# A nanobody against a DUF6966 domain-containing protein

The target is a DUF6966 domain-containing protein from the Telluria group, or possibly one domain of it: MQENVQTVLLEMASLLRAYYDTDWGKAYEKLANYIVVSPDETARRILASYGGMGSINDVVLTSAGRPLIEENNRFDLLRSQLKRLCLNSLNGPSIS

The starting nanobody, numbered sequentially like the target: QVQLQESGGGLVQAGGSLRLSCAASGNISSLSNMGWYRQAPGKEREFVAGIAWFGAKNYADSVKGRFTISRDNAKNTVYLQMNSLKPEDTAVYYCAVTVFVLSGGGYFEDYWGQGTQVTVSS

Predicted complex (target, then binder):
Amino acid sequence: MQENVQTVLLEMASLLRAYYDTDWGKAYEKLANYIVVSPDETARRILASYGGMGSINDVVLTSAGRPLIEENNRFDLLRSQLKRLCLNSLNGPSIS
Amino acid sequence: QVQLQESGGGLVQAGGSLRLSCAASGNISSLSNMGWYRQAPGKEREFVAGIAWFGAKNYADSVKGRFTISRDNAKNTVYLQMNSLKPEDTAVYYCAVTVFVLSGGGYFEDYWGQGTQVTVSS
Repeated sequence: MQENVQTVLLEMASLLRAYYDTDWGKAYEKLANYIVVSPDETARRILASYGGMGSINDVVLTSAGRPLIEENNRFDLLRSQLKRLCLNSLNGPSIS
Repeated sequence: QVQLQESGGGLVQAGGSLRLSCAASGNISSLSNMGWYRQAPGKEREFVAGIAWFGAKNYADSVKGRFTISRDNAKNTVYLQMNSLKPEDTAVYYCAVTVFVLSGGGYFEDYWGQGTQVTVSS
């Protein structure tokens, strides 16, 4: 599960750096590194980026001031998948 | 138990500038997202600007290029620099903080300040 989350974070970070904002991309890269070492704490940090004004939910990918269609469709899927994976990791049944 | 205190509102002539501040106190997580909404008389509250816990920003189209949001994490304070003010910017400006709460399968809690009046005269 942590490796699935890491892969999603890295793809999102690449899209953010390319079509949104370097600080968002750097933050998601750091989260991708942390999810391997501290999965529960990092999942909480990821979810914290989903709430309120200026959250990851408000991101629209653009190039030259124009919204991108395919990239936003992909990002929407990744954003939903990331949230679901993190919630499942924190709220899911324990192995024991 | 987060408490928010806005300051910096007031009366200003069109074309002028104001800087709003909002200090958050209480048990605030460093993972909080902060931002500003505004509400003019007879209108719905609208988003103005937000800044994520890691510093990335977002703006309403109506204020892009004129307003700048920033935060000082050491002071748990968010700022809104408002330049080139117009009469249509007249509103009560509310500071907001959003935190993720894991309990109950996860949800977000919003905390709101009391608001500060900004009046832009023509």

Every structure and outcome here is a computed view of the interface, and none is a laboratory measurement.

## CDR1 and CDR2 at the target surface

The first mutant makes three substitutions in the starting nanobody, which serves as the template: L31E, G35F and F54Y. Binder Leu31 rests on the target's helical Arg45 and Ala48, Gly35 grazes target Met53, and Phe54 lies against target Trp24, Ala27 and Ser49. The prediction is a loss in affinity, and the template stays. The mutant has no reliably modelled pose. A charge at a packing position or a ring in place of glycine could be disruptive, but no single substitution can be blamed.

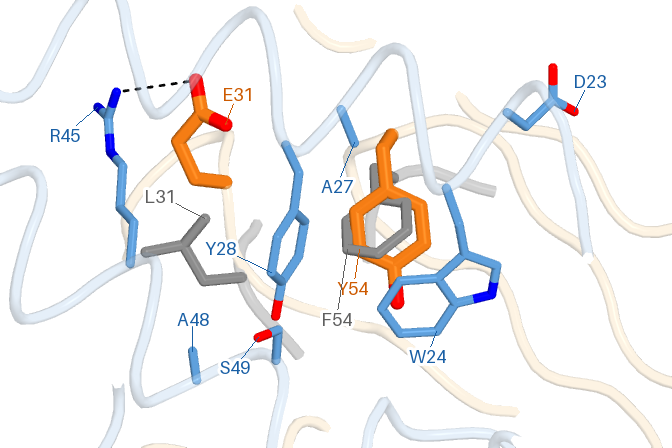
F54Y and L31E near target Trp24, Ala27, Arg45 and Ala48, with old side chains in gray, new ones in orange and target residues in blue. Throughout, dashed lines are the polar contacts of just the one model drawn; the description keeps to bonds found in a majority of the models.

The next mutant combines L31M, A52V and G105R. Binder Leu31 contacts target Arg45 and Ala48, Ala52 touches target Trp24, and the Gly105 backbone hydrogen-bonds to target Asn91. This variant is predicted to bind about as well as the template and is not kept. Met31 and Val52 retain the old partners, Arg105 trades the hydrogen bond for contact with target Ile95, and binder Phe108 now reaches target Ala48. Modest nonpolar changes seem tolerated at 31 and 52, although opposing effects could cancel.

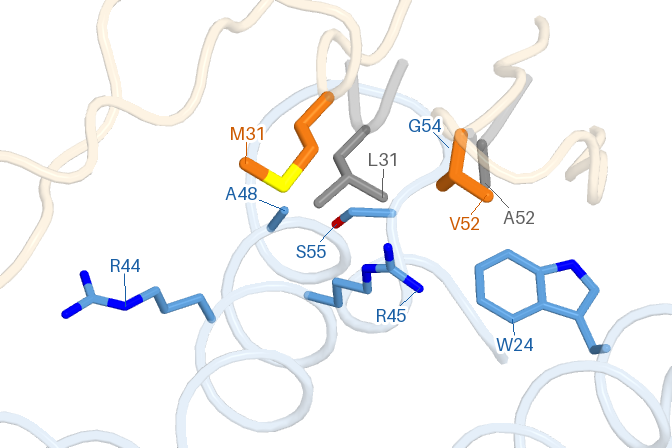
L31M and A52V beside target Trp24, Arg44, Arg45 and Ala48.

G50E replaces a CDR2 glycine that only brushes the target's loop residues Met53 and Gly54. The substitution is expected to weaken binding and is dropped. No dependable pose emerges, so the new contacts are unknown. Glutamate may be too large for the space beside the loop, where its charge could also be cut off from water.

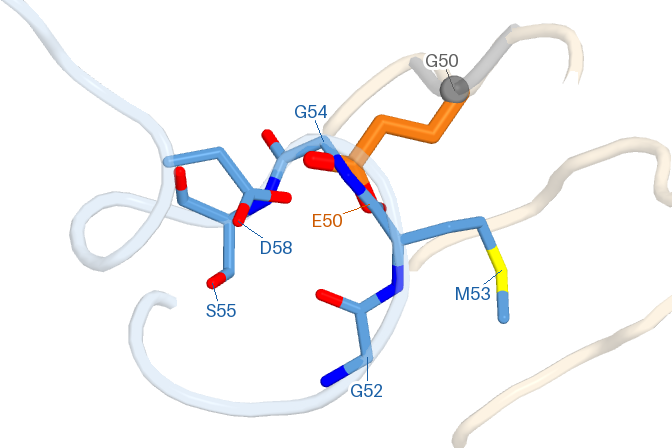
G50E laid onto the template's pose, near target Met53, Gly54, Ser55 and Asp58.

## CDR3 along the target helices

F100Y adds a hydroxyl to a binder ring that sits against target Leu47 and Ala48. The computed affinity does not change, and Phe100 remains. Tyr100 keeps the same partners, while binder Leu102 loses its contact with target Leu90. The ring common to both residues probably does the packing.

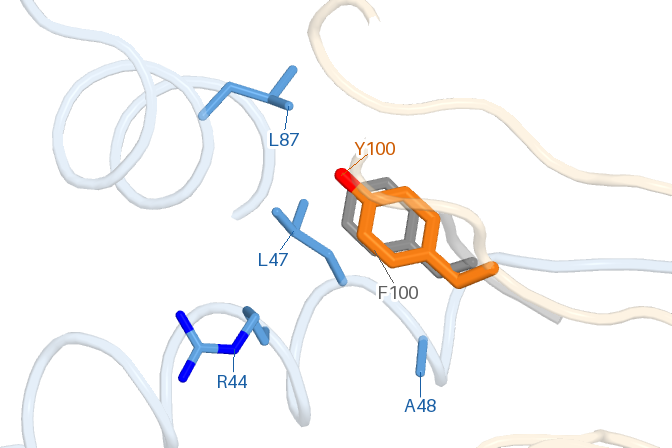
F100Y among target Arg44, Leu47, Ala48 and Leu87.

G105T changes the CDR3 glycine whose backbone bonds to target Asn91. The variant is modelled as binding about equally well and is set aside. Thr105 merely skims target Leu87 and Asn91, and binder Phe108 gains contact with target Ala48. Both mutants at 105 give up the hydrogen bond without a net penalty, which suggests that it contributes little.

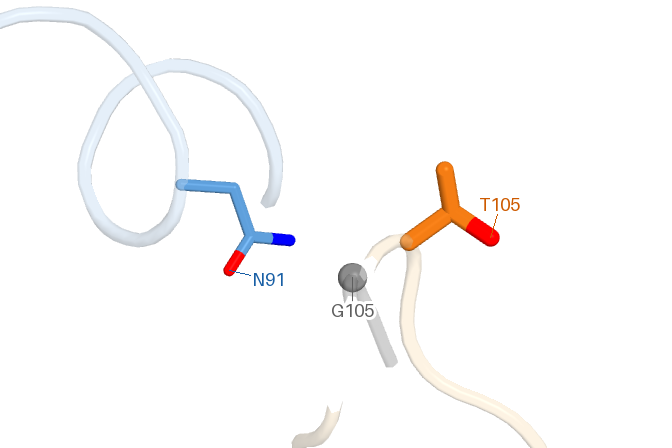
G105T next to target Asn91.

## CDR2 and the neighbourhood of target Met53

K57T shortens a CDR2 residue that has only glancing contact with target Trp24. It makes no difference to predicted binding, and the template keeps lysine. Thr57 forms a backbone hydrogen bond to Trp24. Such a bond may largely replace one made to water, leaving little net benefit.

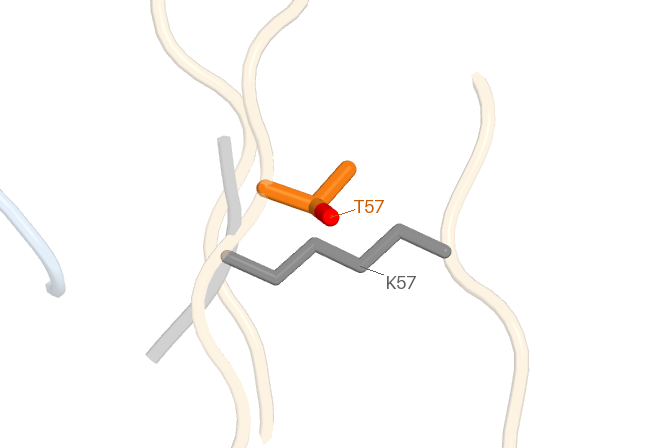
K57T, with no target residue close enough to be drawn.

W53Y alters the CDR2 tryptophan that spans the target's Leu31, Arg45 and Ala48. Predicted affinity falls, so Trp53 stays. The mutant cannot be placed on the target with confidence. A plausible reason is that the smaller phenol cannot cover the surface that an indole does, here made of leucine, alanine and probably the aliphatic stem of arginine.

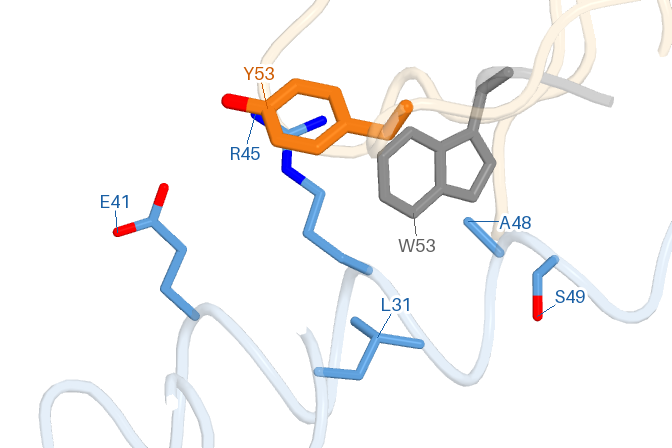
W53Y with target Leu31, Glu41, Arg45, Ala48 and Ser49.

G35D puts an acid at the CDR1 position that lightly touches target Met53. The variant is predicted to bind worse and is discarded. Its pose is also uncertain. As with G50E, a carboxylate near the nonpolar methionine would probably have to shed water without finding a partner, and it may crowd the loop too.

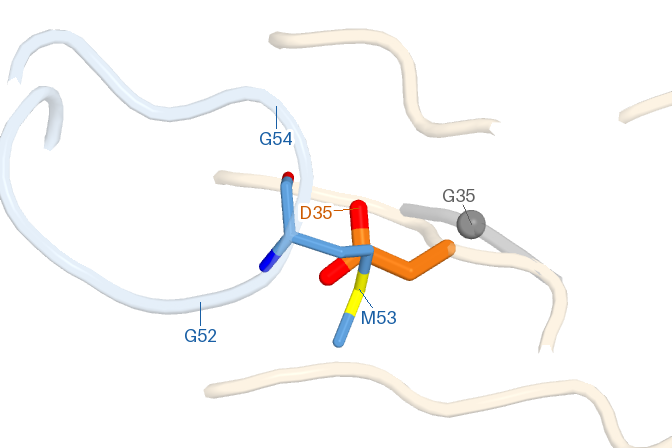
G35D laid onto the template's pose, beside target Gly52, Met53 and Gly54.

## Around target Leu47 and Trp24

F108Y modifies a CDR3 ring that lies on target Leu47, Tyr50 and Gly51, where a helix gives way to a loop. The substitution strengthens predicted binding, and this mutant becomes the template. Tyr108 still lies against Tyr50 and Gly51 and now hydrogen-bonds to the Leu47 backbone, while binder Phe100 loses contact with target Ala48. Carbonyls near the end of a helix often have spare bonding capacity. That may explain why a hydroxyl helps here but not at 100, where it forms no such bond.

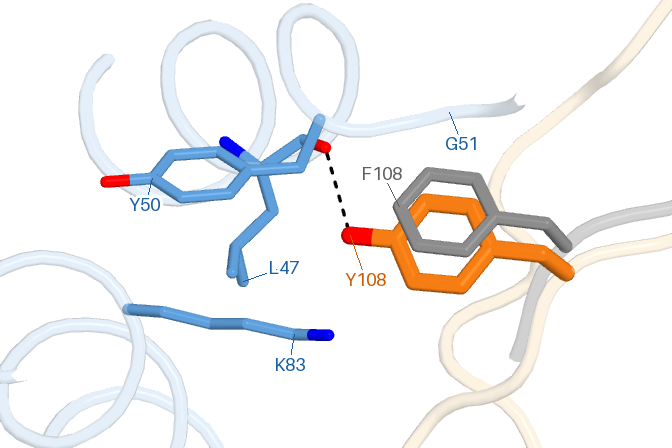
F108Y with target Leu47, Tyr50, Gly51 and Lys83.

A52Q lengthens the small CDR2 side chain that touches target Trp24. The result is a computed gain in affinity, and Gln52 joins Tyr108 in the template. Glutamine also rests on Trp24 and has no new steady partner, so the contacts do not explain the gain. It may fill the space more fully while its amide remains compatible with polar surroundings.

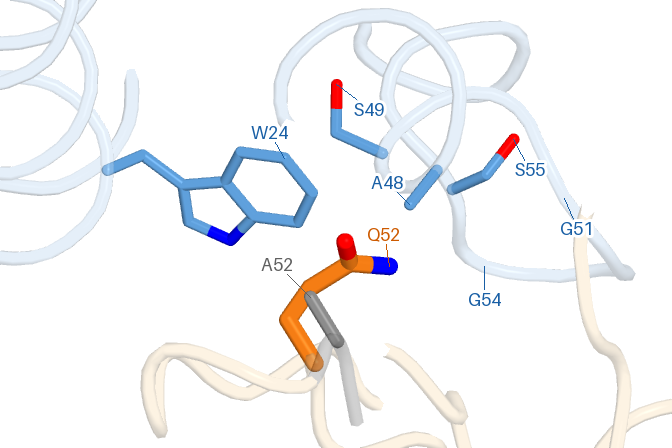
A52Q near target Trp24, Ser49, Gly54 and Ser55.

Q52F exchanges that glutamine, which contacts target Trp24, for an aromatic ring. The variant is predicted to bind far worse, and Gln52 is retained. Phe52 touches target Trp24, Ser49, Gly54 and Ser55. However, binder Trp53 loses target Ala48, and the Lys57 backbone loses a hydrogen bond to Trp24 that the current template makes. The rigid ring appears to win its own contacts at its neighbours' expense.

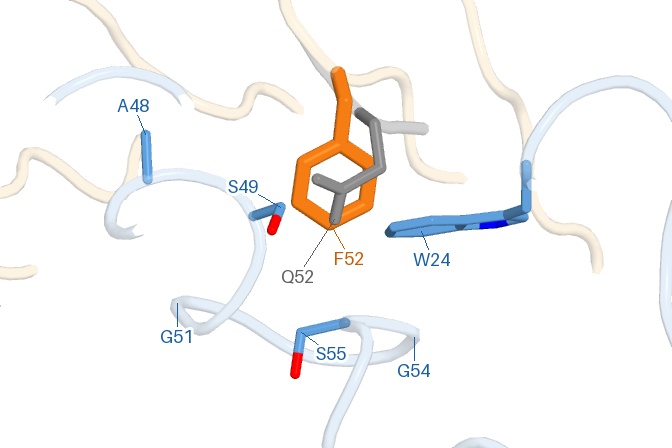
Q52F near target Trp24, Ala48, Ser49, Gly54 and Ser55.

G35A, K57T and E109R come together in the next mutant. In the template, Gly35 of CDR1 and Glu109 of CDR3 have no persistent target contact, and the Lys57 backbone bonds to target Trp24. The combination improves predicted binding, and all three are carried forward. Thr57 preserves the backbone bond, while Ala35 and Arg109 make no lasting contact, so the interface offers no clear explanation. K57T alone is neutral on the starting template, but its share here cannot be separated from the others. An indirect effect on loop shape or overall charge is possible.

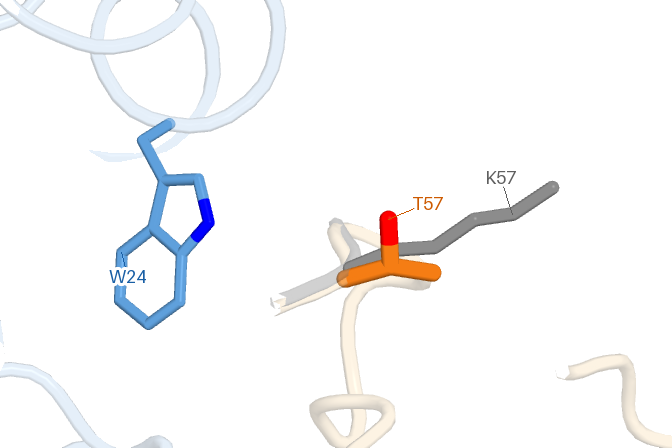
K57T beside target Trp24.

## The target's glycine-rich loop

N58Y replaces a CDR2 asparagine that hydrogen-bonds to target Tyr20 and touches target Gly54. Modelled affinity rises, and Tyr58 enters the template. It lies against Gly54 without the bond to Tyr20. Binder Phe47 also loses target Gly54, Ala56 loses target Asp23, and Thr57 loses its backbone bond to target Trp24. These losses do not account for an improvement. One inference is that glycine leaves a flat stretch of backbone exposed, which an aromatic ring covers particularly well.

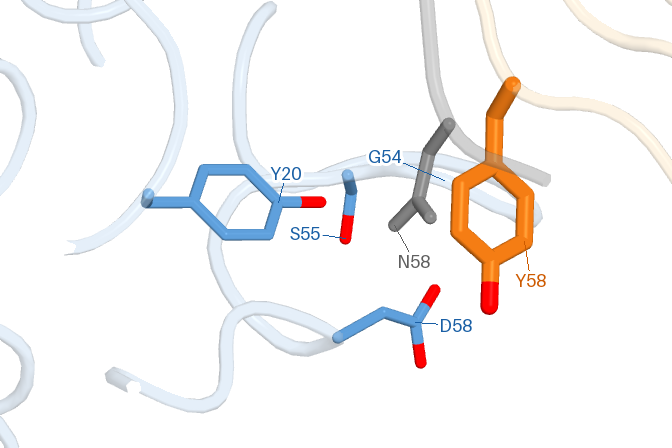
N58Y with target Tyr20, Gly54, Ser55 and Asp58.

T98Q extends a CDR3 residue that sits against target Gly51 and Gly52. The variant is expected to bind less well, so Thr98 stays. Gln98 keeps contact with Gly51 and hydrogen-bonds to the Gly52 backbone. That bond may not repay the cost of ordering a long, flexible side chain where compact threonine already fits.

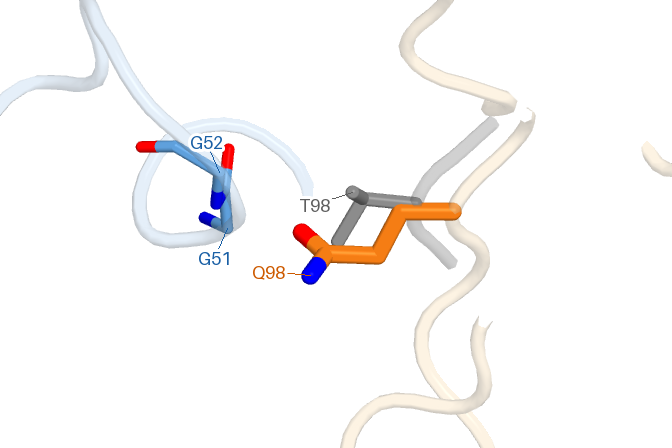
T98Q against target Gly51 and Gly52.

## CDR2 against target Trp24

A56R puts a long, charged side chain where a binder alanine rests on target Trp24. It makes predicted binding much weaker and is not adopted. Arg56 leaves Trp24 to form a salt bridge with target Asp21 and touch Asp23. Binder Gln52 gains a hydrogen bond to the target Gly54 backbone, Tyr58 gains one to Trp24, and Phe54 reaches Asp23. Meanwhile binder Leu31 loses target Arg44, and Asn33 and Trp53 lose their bonds to the backbones of target Ala48 and Arg45, respectively. The new interactions seem to draw the binder away from a more valuable hold on that helix.

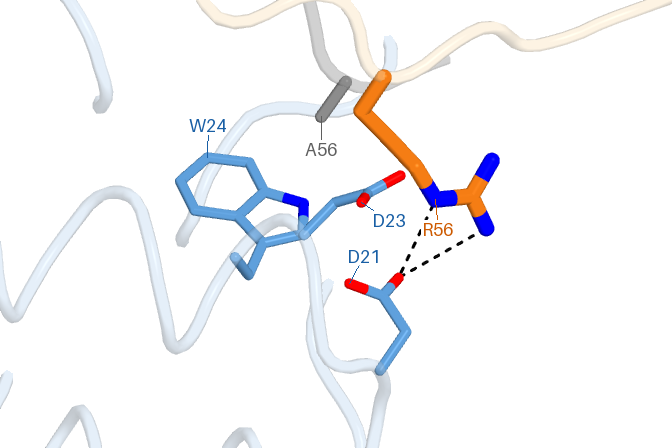
A56R with target Asp21, Asp23 and Trp24.

Q52L replaces the glutamine on target Trp24 with a branched, nonpolar residue. The prediction is a large loss in affinity, and the template is unchanged. Leu52 touches target Trp24 and Ser55, and the binder shifts on the target. Alanine is workable here and valine appears tolerated in a combined mutant, so nonpolar character alone is unlikely to be the problem. Leucine and phenylalanine both carry nonpolar bulk farther from the backbone, where glutamine's slender chain and polar tip may fit better.

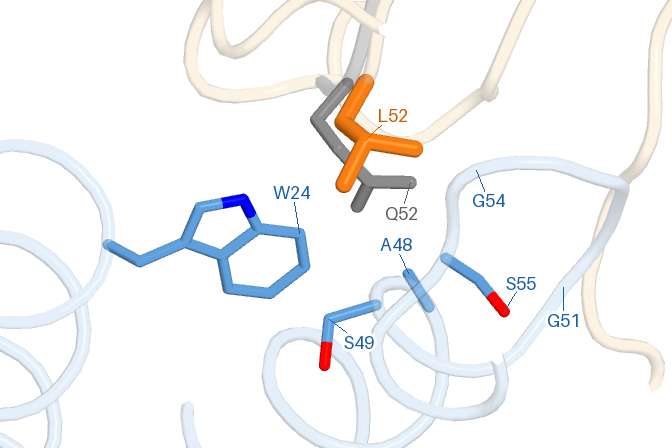
Q52L near target Trp24, Ser49, Gly54 and Ser55.

## The interface as a whole

The best design carries G35A, A52Q, K57T, N58Y, F108Y and E109R. It is predicted to bind far better than the starting nanobody, and its interface is modelled with confidence.

Its sequence: QVQLQESGGGLVQAGGSLRLSCAASGNISSLSNMAWYRQAPGKEREFVAGIQWFGATYYADSVKGRFTISRDNAKNTVYLQMNSLKPEDTAVYYCAVTVFVLSGGGYYRDYWGQGTQVTVSS

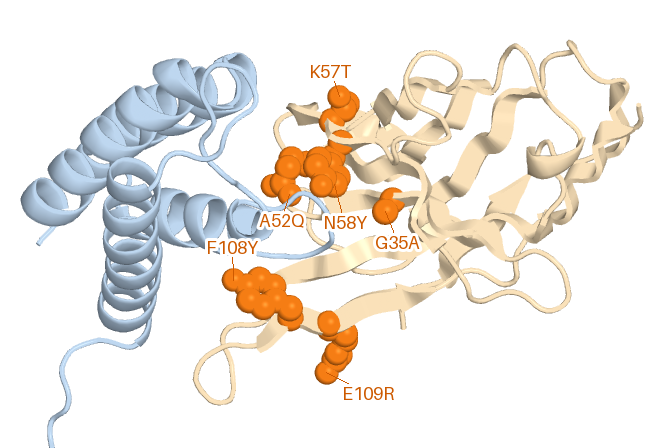
The final complex, with the target in pale blue, the binder in pale orange and side chains that differ from the start as orange spheres.

The predictions favor a binder that holds the target helix around Arg45 and Ala48, the loop that follows it, and Trp24 together. On the helix, they favor a broad tryptophan at binder position 53 and a tyrosine at 108 that can bond to the target backbone. Binder Leu31 and Phe100 add packing, with tyrosine acceptable at 100. Binder Asn33 bonds to the target backbone, Phe47 covers target Met53 and Leu102 meets target Leu90, although no mutant tests these three.

Against the loop, the predictions favor compact threonine at binder position 98 and tyrosine at 58. Around target Trp24, they favor glutamine at 52 and a small alanine at 56, alongside binder Phe54. Binder positions 57 and 105 appear more permissive. They disfavor acids at 35 and 50, where small residues seem best suited, as well as leucine or phenylalanine at 52, tyrosine at 53, arginine at 56 and glutamine at 98. On this surface, an added hydrogen bond or salt bridge is not expected to help if it disturbs the existing fit.